Student: How does a binder grip a site made of exposed backbone, small hydrophobic side chains and a few polar groups? The target is a WYL domain-containing protein.

Target sequence: MSASETICRAIGTQRLLSFVYKGSIRTVEPYILGYEEGGGLTLSAVQVLGGSGKGFRSFSVEGISALAMSDRHFQRDHPDYNSRDRFFAQVICQI

Starting minibinder: SEEERKGAVTNAVTALIEEIEEQNPDVEPEATLKRAINKKGEVILKVTLTLFRGGRSEVINQDIPVDTPEPGLRALRRGAERALRKLYQ

The predicted pose of the binder on its target:
Amino acid sequence: MSASETICRAIGTQRLLSFVYKGSIRTVEPYILGYEEGGGLTLSAVQVLGGSGKGFRSFSVEGISALAMSDRHFQRDHPDYNSRDRFFAQVICQI
Amino acid sequence: SEEERKGAVTNAVTALIEEIEEQNPDVEPEATLKRAINKKGEVILKVTLTLFRGGRSEVINQDIPVDTPEPGLRALRRGAERALRKLYQ
Repeated sequence: MSASETICRAIGTQRLLSFVYKGSIRTVEPYILGYEEGGGLTLSAVQVLGGSGKGFRSFSVEGISALAMSDRHFQRDHPDYNSRDRFFAQVICQI
Repeated sequence: SEEERKGAVTNAVTALIEEIEEQNPDVEPEATLKRAINKKGEVILKVTLTLFRGGRSEVINQDIPVDTPEPGLRALRRGAERALRKLYQ
């Protein structure tokens, strides 16, 4: 299963993802997978474990490794969620 | 595949971190994983787990072969238990 397929399945089933990004383990609630304007494939997700605290973060999928879908589920209710996708030129899947 | 096996190790380390946080609310865990090949030619993940408490920290280093991760995961857990005891002294 490709990274995109795993991410989209996690988005569709509201399951957490764990992966390594810039050397550190991250656990995230995945919301949007898409292409940035003029850029690469990007995951927009709420980081719940890792060094920079809670909040929406952008992760370049090219920089994601050791990706796994968790058995844990999450609720779609983050207060900063914005259904407008101004960041993405093309959305592949979203919550 | 290798990526799926690495993901399984990542999930297991994440589960350990979550357990530590739940049982020790004043401890902040941080982990890094780096892929390497050991002397036997096995793909391993070099795990560095750092536990912070009150300005103090303890570091656990553990190599975990992705094809047979269970002994390394147990060693990581034992190292974390030892580190926690030190942090609460």

Tutor: It has to match hydrogen bonds and shape together. This binder lays its first helix across the site and pairs its first strand with the target's backbone. Every structure and binding effect discussed here is predicted by computation, not measured in a laboratory.

Student: What comes of changing the binder's threonine 10 to tyrosine and threonine 32 to glutamine?

Tutor: The pair scores below the starting design, our incumbent. On the helix, Thr10 rests against the target's Ser18, Phe19 and Ile25 and hydrogen-bonds to its Ala66 backbone. Tyr10 instead leans on Val20 and Ala66, while Gln32, on the strand, keeps the contact with target Gly23. The binder shifts, gaining some packing but losing further hydrogen bonds to the target's backbone, probably a poor trade.

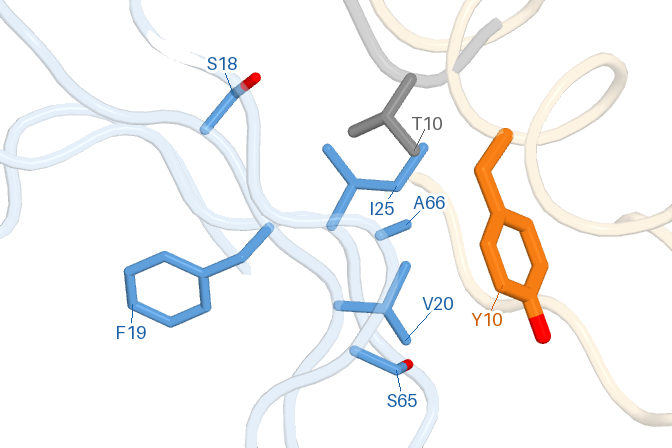
Threonine 10 to tyrosine near target Ser18, Val20 and Ala66, with the old side chain gray, the new one orange and target residues blue. Dashes in these pictures mark polar contacts in a single prediction; a bond that most other predictions lack is treated as absent in the text.

Student: What about glutamate 3 to tyrosine?

Tutor: It is expected to hurt badly. Glu3, early in the helix, hydrogen-bonds to the backbone of target Ala66, and the variant has no reliable placement on the target. An aromatic ring may be unable to reproduce that polar contact.

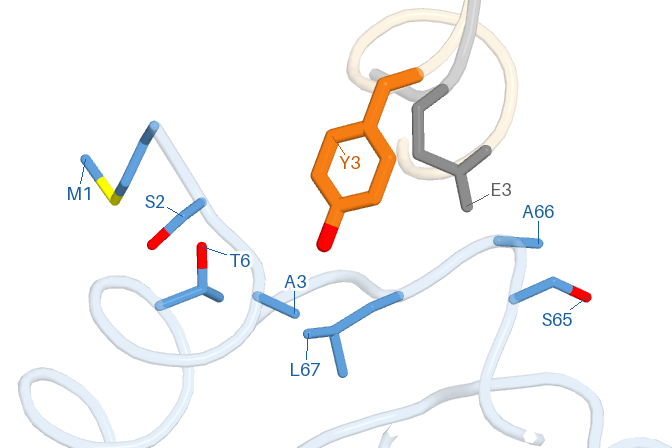
Glutamate 3 to tyrosine, with target Met1, Ser65 and Ala66.

Student: And threonine 14 to tyrosine?

Tutor: The predicted effect is strongly negative. Thr14 reaches from the helix to hydrogen-bond with target Ser18. No dependable complex emerges with tyrosine, plausibly because the helix lies too close to the target to admit a ring.

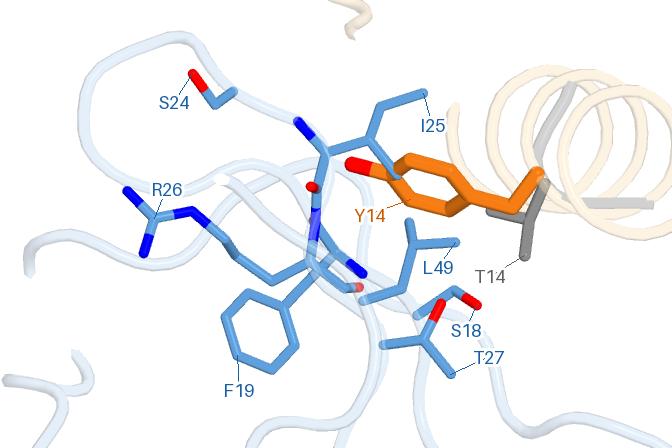
Threonine 14 to tyrosine, overlaid on the incumbent's pose, with target Ser18, Ile25 and Thr27.

Student: On the strand, how do threonine 32 to phenylalanine and leucine 33 to tryptophan fare?

Tutor: The calculation heavily disfavors them. Thr32 touches target Gly23, while Leu33 bonds to that glycine backbone to backbone and nestles against target Val20 and Ile25. The variant's position is uncertain. Added bulk may disrupt the strand pairing, though this round cannot separate the edits.

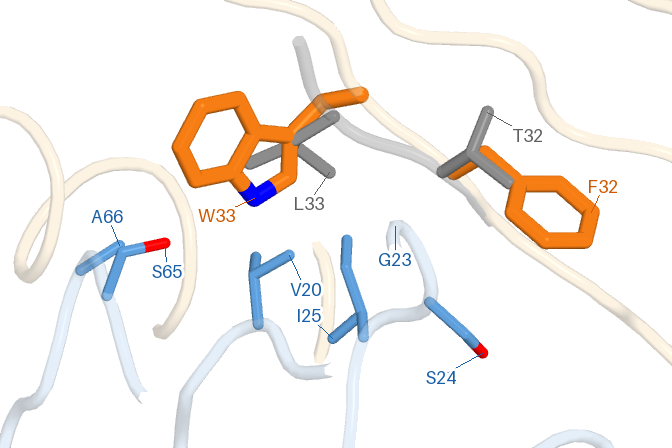
Threonine 32 to phenylalanine and leucine 33 to tryptophan, with target Val20, Gly23 and Ile25.

Student: What of glycine 7 to asparagine with alanine 31 to leucine?

Tutor: They score far below the incumbent. Gly7 on the helix only grazes target Ala66, Leu67 and Ala68, and Ala31 on the strand meets target Ile25 through both packing and a backbone hydrogen bond. Either larger side chain could hold the partners apart, but there is no trustworthy structure to show it.

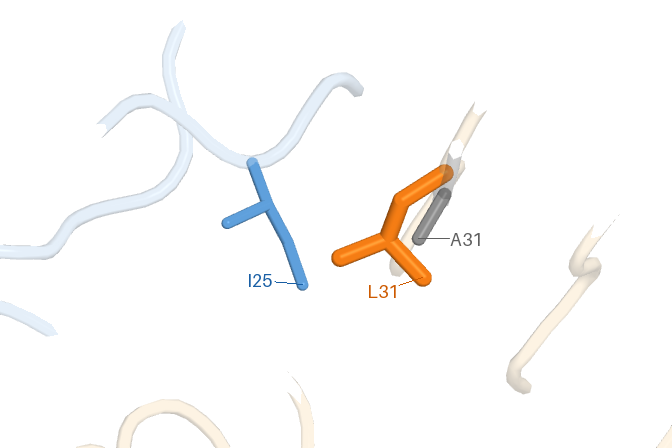
Alanine 31 to leucine, overlaid on the incumbent's pose, with target Ile25.

Student: How about glutamate 4 to leucine and isoleucine 17 to phenylalanine?

Tutor: Predicted binding is about unchanged, so the incumbent stays. Glu4 merely brushes target Met1, and Leu4 finds no lasting partner. Further along the helix, Phe17 lies against target Leu49 as Ile17 does, and binder Thr14 picks up target Thr27. Both edited positions seem to have some latitude.

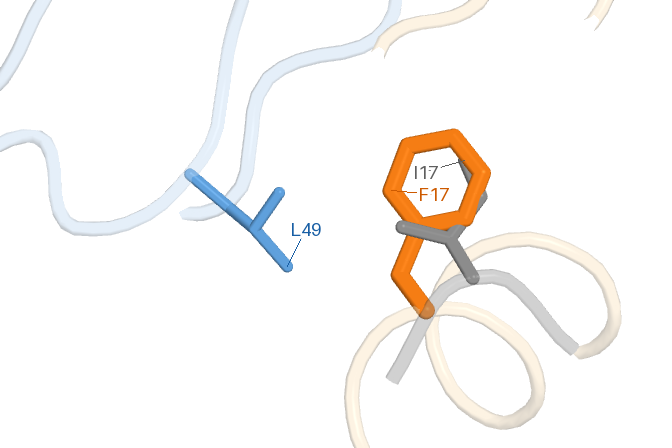
Isoleucine 17 to phenylalanine, with target Leu49.

Student: What does lysine 6 to leucine do?

Tutor: It is predicted to diminish binding sharply. Lys6 on the helix lies against target Ala66, and with leucine the binder cannot be placed reliably. A branched side chain may fit less well than a slender, flexible one, but this contact hardly explains so large a drop.

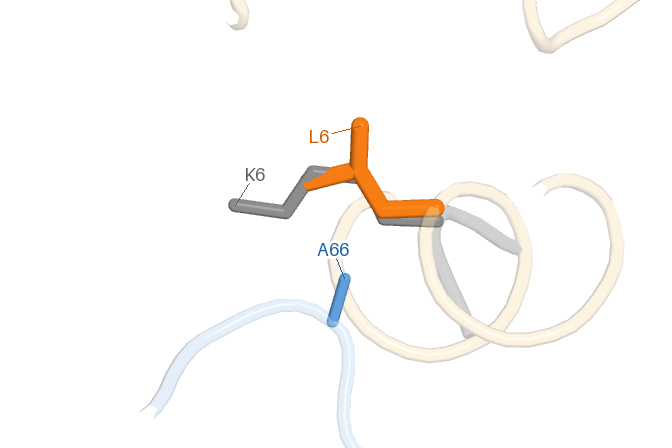
Lysine 6 to leucine, with target Ala66.

Student: And alanine 31 to phenylalanine?

Tutor: That is strongly disfavored, with no credible bound arrangement. Ala31 sits where the binder's backbone pairs with target Ile25. Such hydrogen bonds need a close approach, which a methyl group allows and a ring probably obstructs. The earlier round containing Leu31 fits this reading.

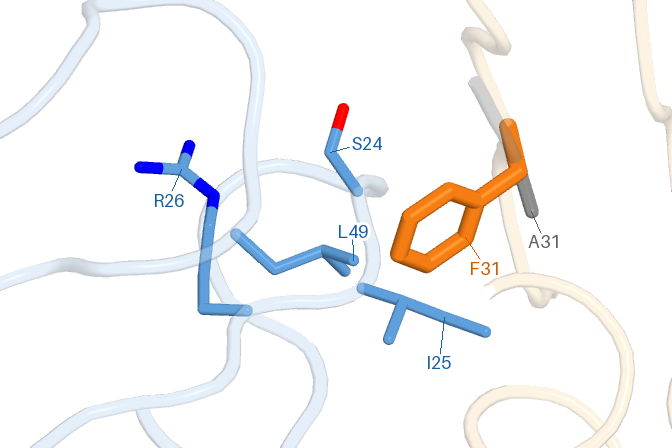
Alanine 31 to phenylalanine, overlaid on the incumbent's pose, with target Ser24, Ile25 and Leu49.

Student: What happens with glutamate 3 to methionine and glutamate 21 to threonine?

Tutor: The predicted effect is negative, and the binding geometry is unresolved. Methionine is a poor substitute in Glu3's hydrogen bond to target Ala66, whereas Glu21, far along the helix, only skims target Leu49. That casts suspicion on position 3 without isolating it.

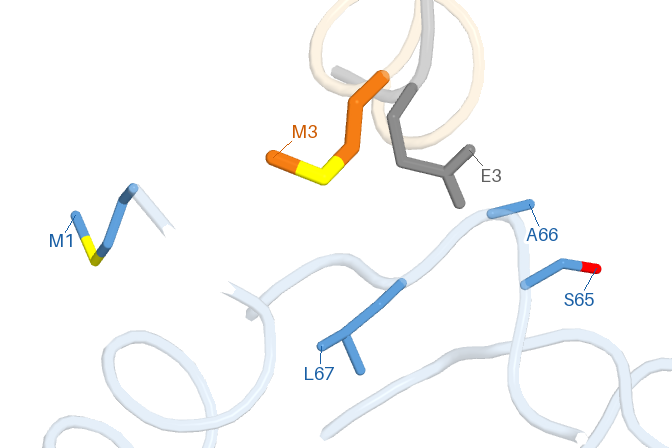
Glutamate 3 to methionine, with target Met1, Ala66 and Leu67.

Student: What about leucine 33 to tryptophan by itself?

Tutor: It scores far below the incumbent and yields no convincing complex, so Trp33 needs no help from Phe32 to do harm. The indole is probably too large to sit by target Val20 and Ile25 while the strand bonds to Gly23.

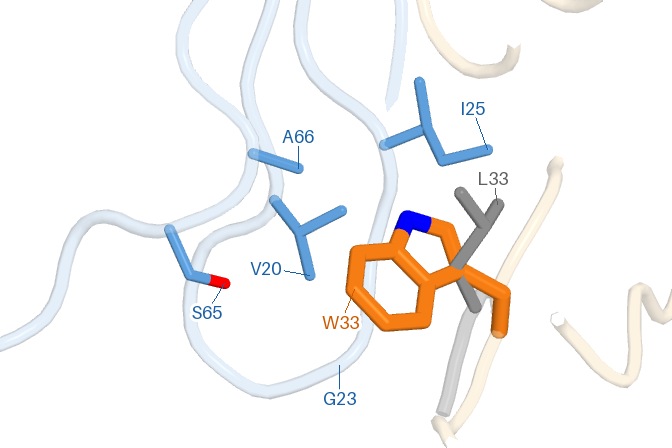
Leucine 33 to tryptophan, with target Val20, Gly23 and Ile25.

Student: And glutamate 3 to leucine with threonine 14 to glutamine?

Tutor: Together they are expected to hurt greatly. Leucine's side chain cannot hydrogen-bond to target Ala66, and glutamine, though polar, may be too long for threonine's place beside target Ser18. With paired edits and no reliable structure, the blame cannot be divided.

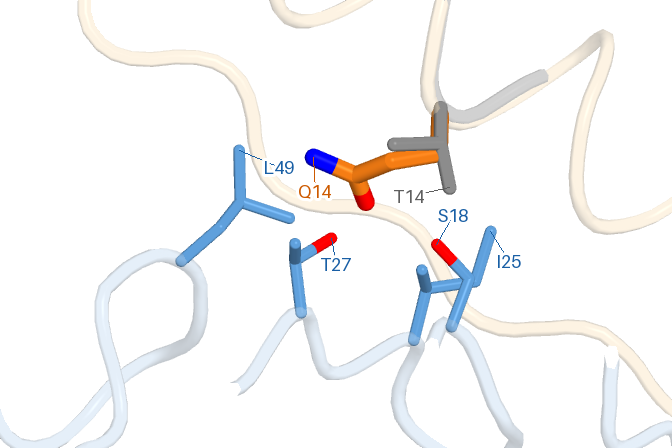
Threonine 14 to glutamine, overlaid on the incumbent's pose, with target Ser18, Ile25 and Thr27.

Student: How does leucine 33 to alanine fare?

Tutor: It is predicted to boost binding greatly, and this variant becomes the incumbent. Ala33 keeps the backbone bond to target Gly23 and the contact with Ile25. It gives up target Val20, and binder Thr10 loses its packing against Ser18 and Phe19, so the gain is not evident from these contacts. With alanine above leucine and leucine above tryptophan, the likely inference is that a smaller side chain lets the strand seat more comfortably.

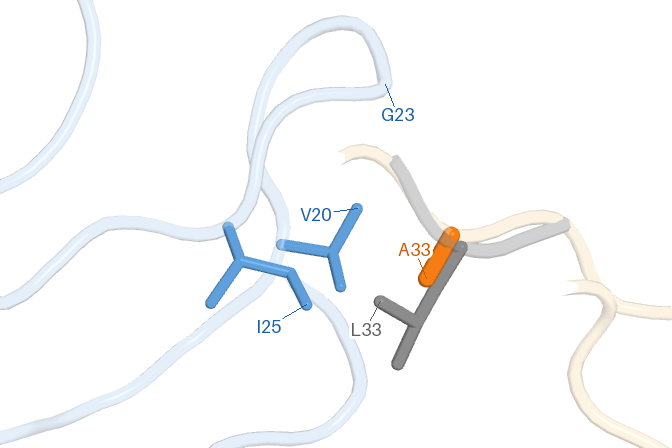
Leucine 33 to alanine, with target Val20, Gly23 and Ile25.

Student: With Ala33 carried forward, what about threonine 10 to methionine and asparagine 11 to methionine?

Tutor: The calculation strongly disfavors the pair. In the incumbent's helix, Thr10 hydrogen-bonds to the target's Ala66 backbone, and Asn11 to its Ser18 and the backbone of Met69. Met10 offers packing against target Val20, Ile25 and Ala66, but Met11 makes only glancing contact, and binder Val13 loses Ile25. The greasy contacts apparently fail to repay the lost polar ones.

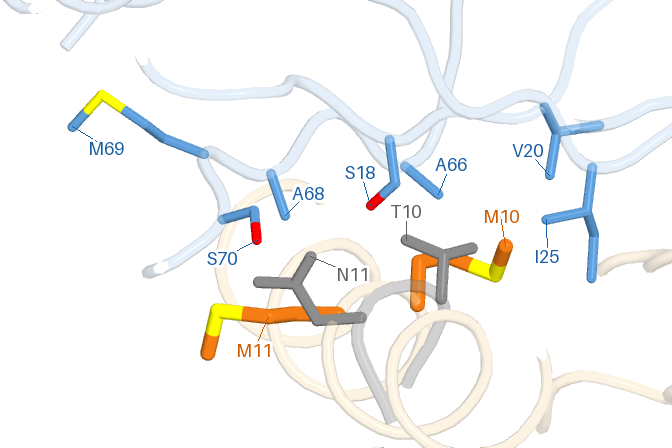
Threonine 10 and asparagine 11 each to methionine, with target Ser18, Ile25, Ala66 and Met69.

Student: What of threonine 10 to asparagine and alanine 33 to tyrosine?

Tutor: Their predicted effect is steeply negative, and no clear binding mode remains. Tyrosine puts bulk back beside target Gly23 and Ile25, consistent with the size trend at position 33. Asn10 might also miss threonine's bond to target Ala66, so either edit could contribute.

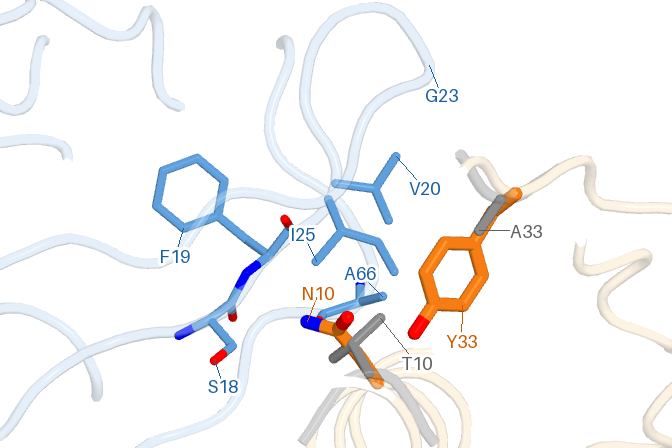
Threonine 10 to asparagine and alanine 33 to tyrosine, with target Gly23, Ile25 and Ala66.

Student: And glutamate 18 to leucine?

Tutor: It scores about level with the incumbent and is not kept. Glu18 on the helix forms a salt bridge with target Arg72. Leucine loses the charge but still lies against Arg72 and also reaches Leu49, while binder Asn11 swaps its bond to Ser18 for contact with Ala68. The gains and losses may simply cancel.

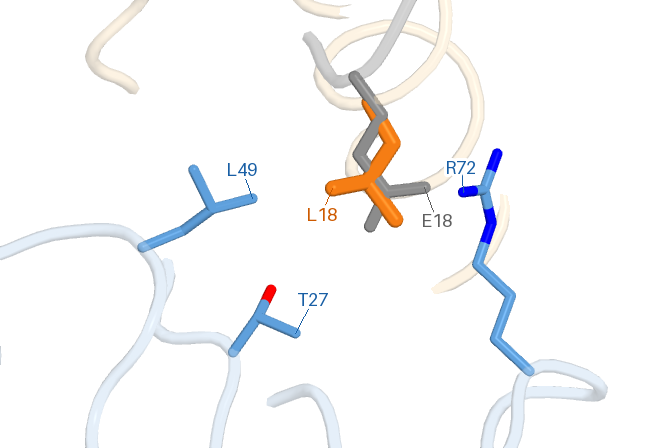
Glutamate 18 to leucine, with target Thr27, Leu49 and Arg72.

Student: What about threonine 14 to alanine together with glutamate 18 to leucine?

Tutor: This pair is expected to help, and both edits enter the incumbent. Thr14's hydrogen bond to target Ser18 and contact with Leu49 give way to alanine's light touch on Ser18, Ile25 and Thr27, while Leu18 rests on Arg72. Binder Thr10 and Asn11 lose their bonds to the target's backbone but gain packing, Thr10 with Phe19 and Ile25, and Asn11 with Ala68. Since Leu18 alone is neutral, Ala14 appears to make the difference, at least in its company, perhaps by giving the helix room to settle.

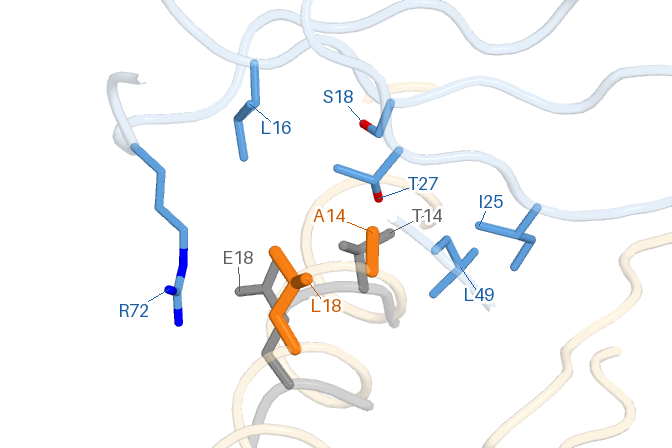
Threonine 14 to alanine and glutamate 18 to leucine, with target Ser18, Ile25, Leu49 and Arg72.

Student: Which design ranks highest overall?

Tutor: The one carrying Ala14, Leu18 and Ala33. It scores far above the start, and its interface is predicted with confidence.

Its sequence: SEEERKGAVTNAVAALILEIEEQNPDVEPEATAKRAINKKGEVILKVTLTLFRGGRSEVINQDIPVDTPEPGLRALRRGAERALRKLYQ

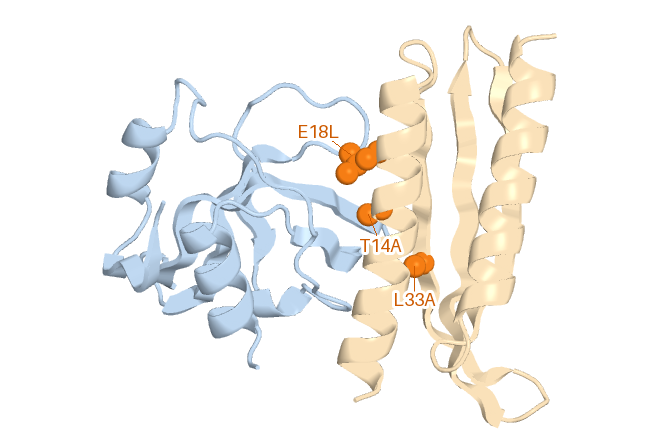
The whole final complex, with the target pale blue, the binder pale orange and side chains that differ from the start as orange spheres.

Student: So what does this target want from a binder?

Tutor: The predictions favor a close fit around the target's Ile25. On the binder's strand, that means alanines at 31 and 33, whose backbones pair with target Ile25 and Gly23, with Thr32 between them. On the helix, they favor a small residue at 14, with Thr10 and Val13 against Ile25 and a hydrophobic residue at 17, isoleucine or phenylalanine, against target Leu49.

Around that center, the favored design keeps polar side chains. Binder Glu3 and Lys6 meet target Ala66, and Asn11 bonds to target Ser18. Position 18 accepts glutamate or leucine beside target Arg72, which forms a salt bridge with binder Glu22 in the final model.

The predictions argue most clearly against aromatic bulk at 14, 31 or 33, tyrosine at 3 and leucine at 6. Replacing Gly7, Thr10 or Asn11 also looks risky, though that evidence comes only from paired edits.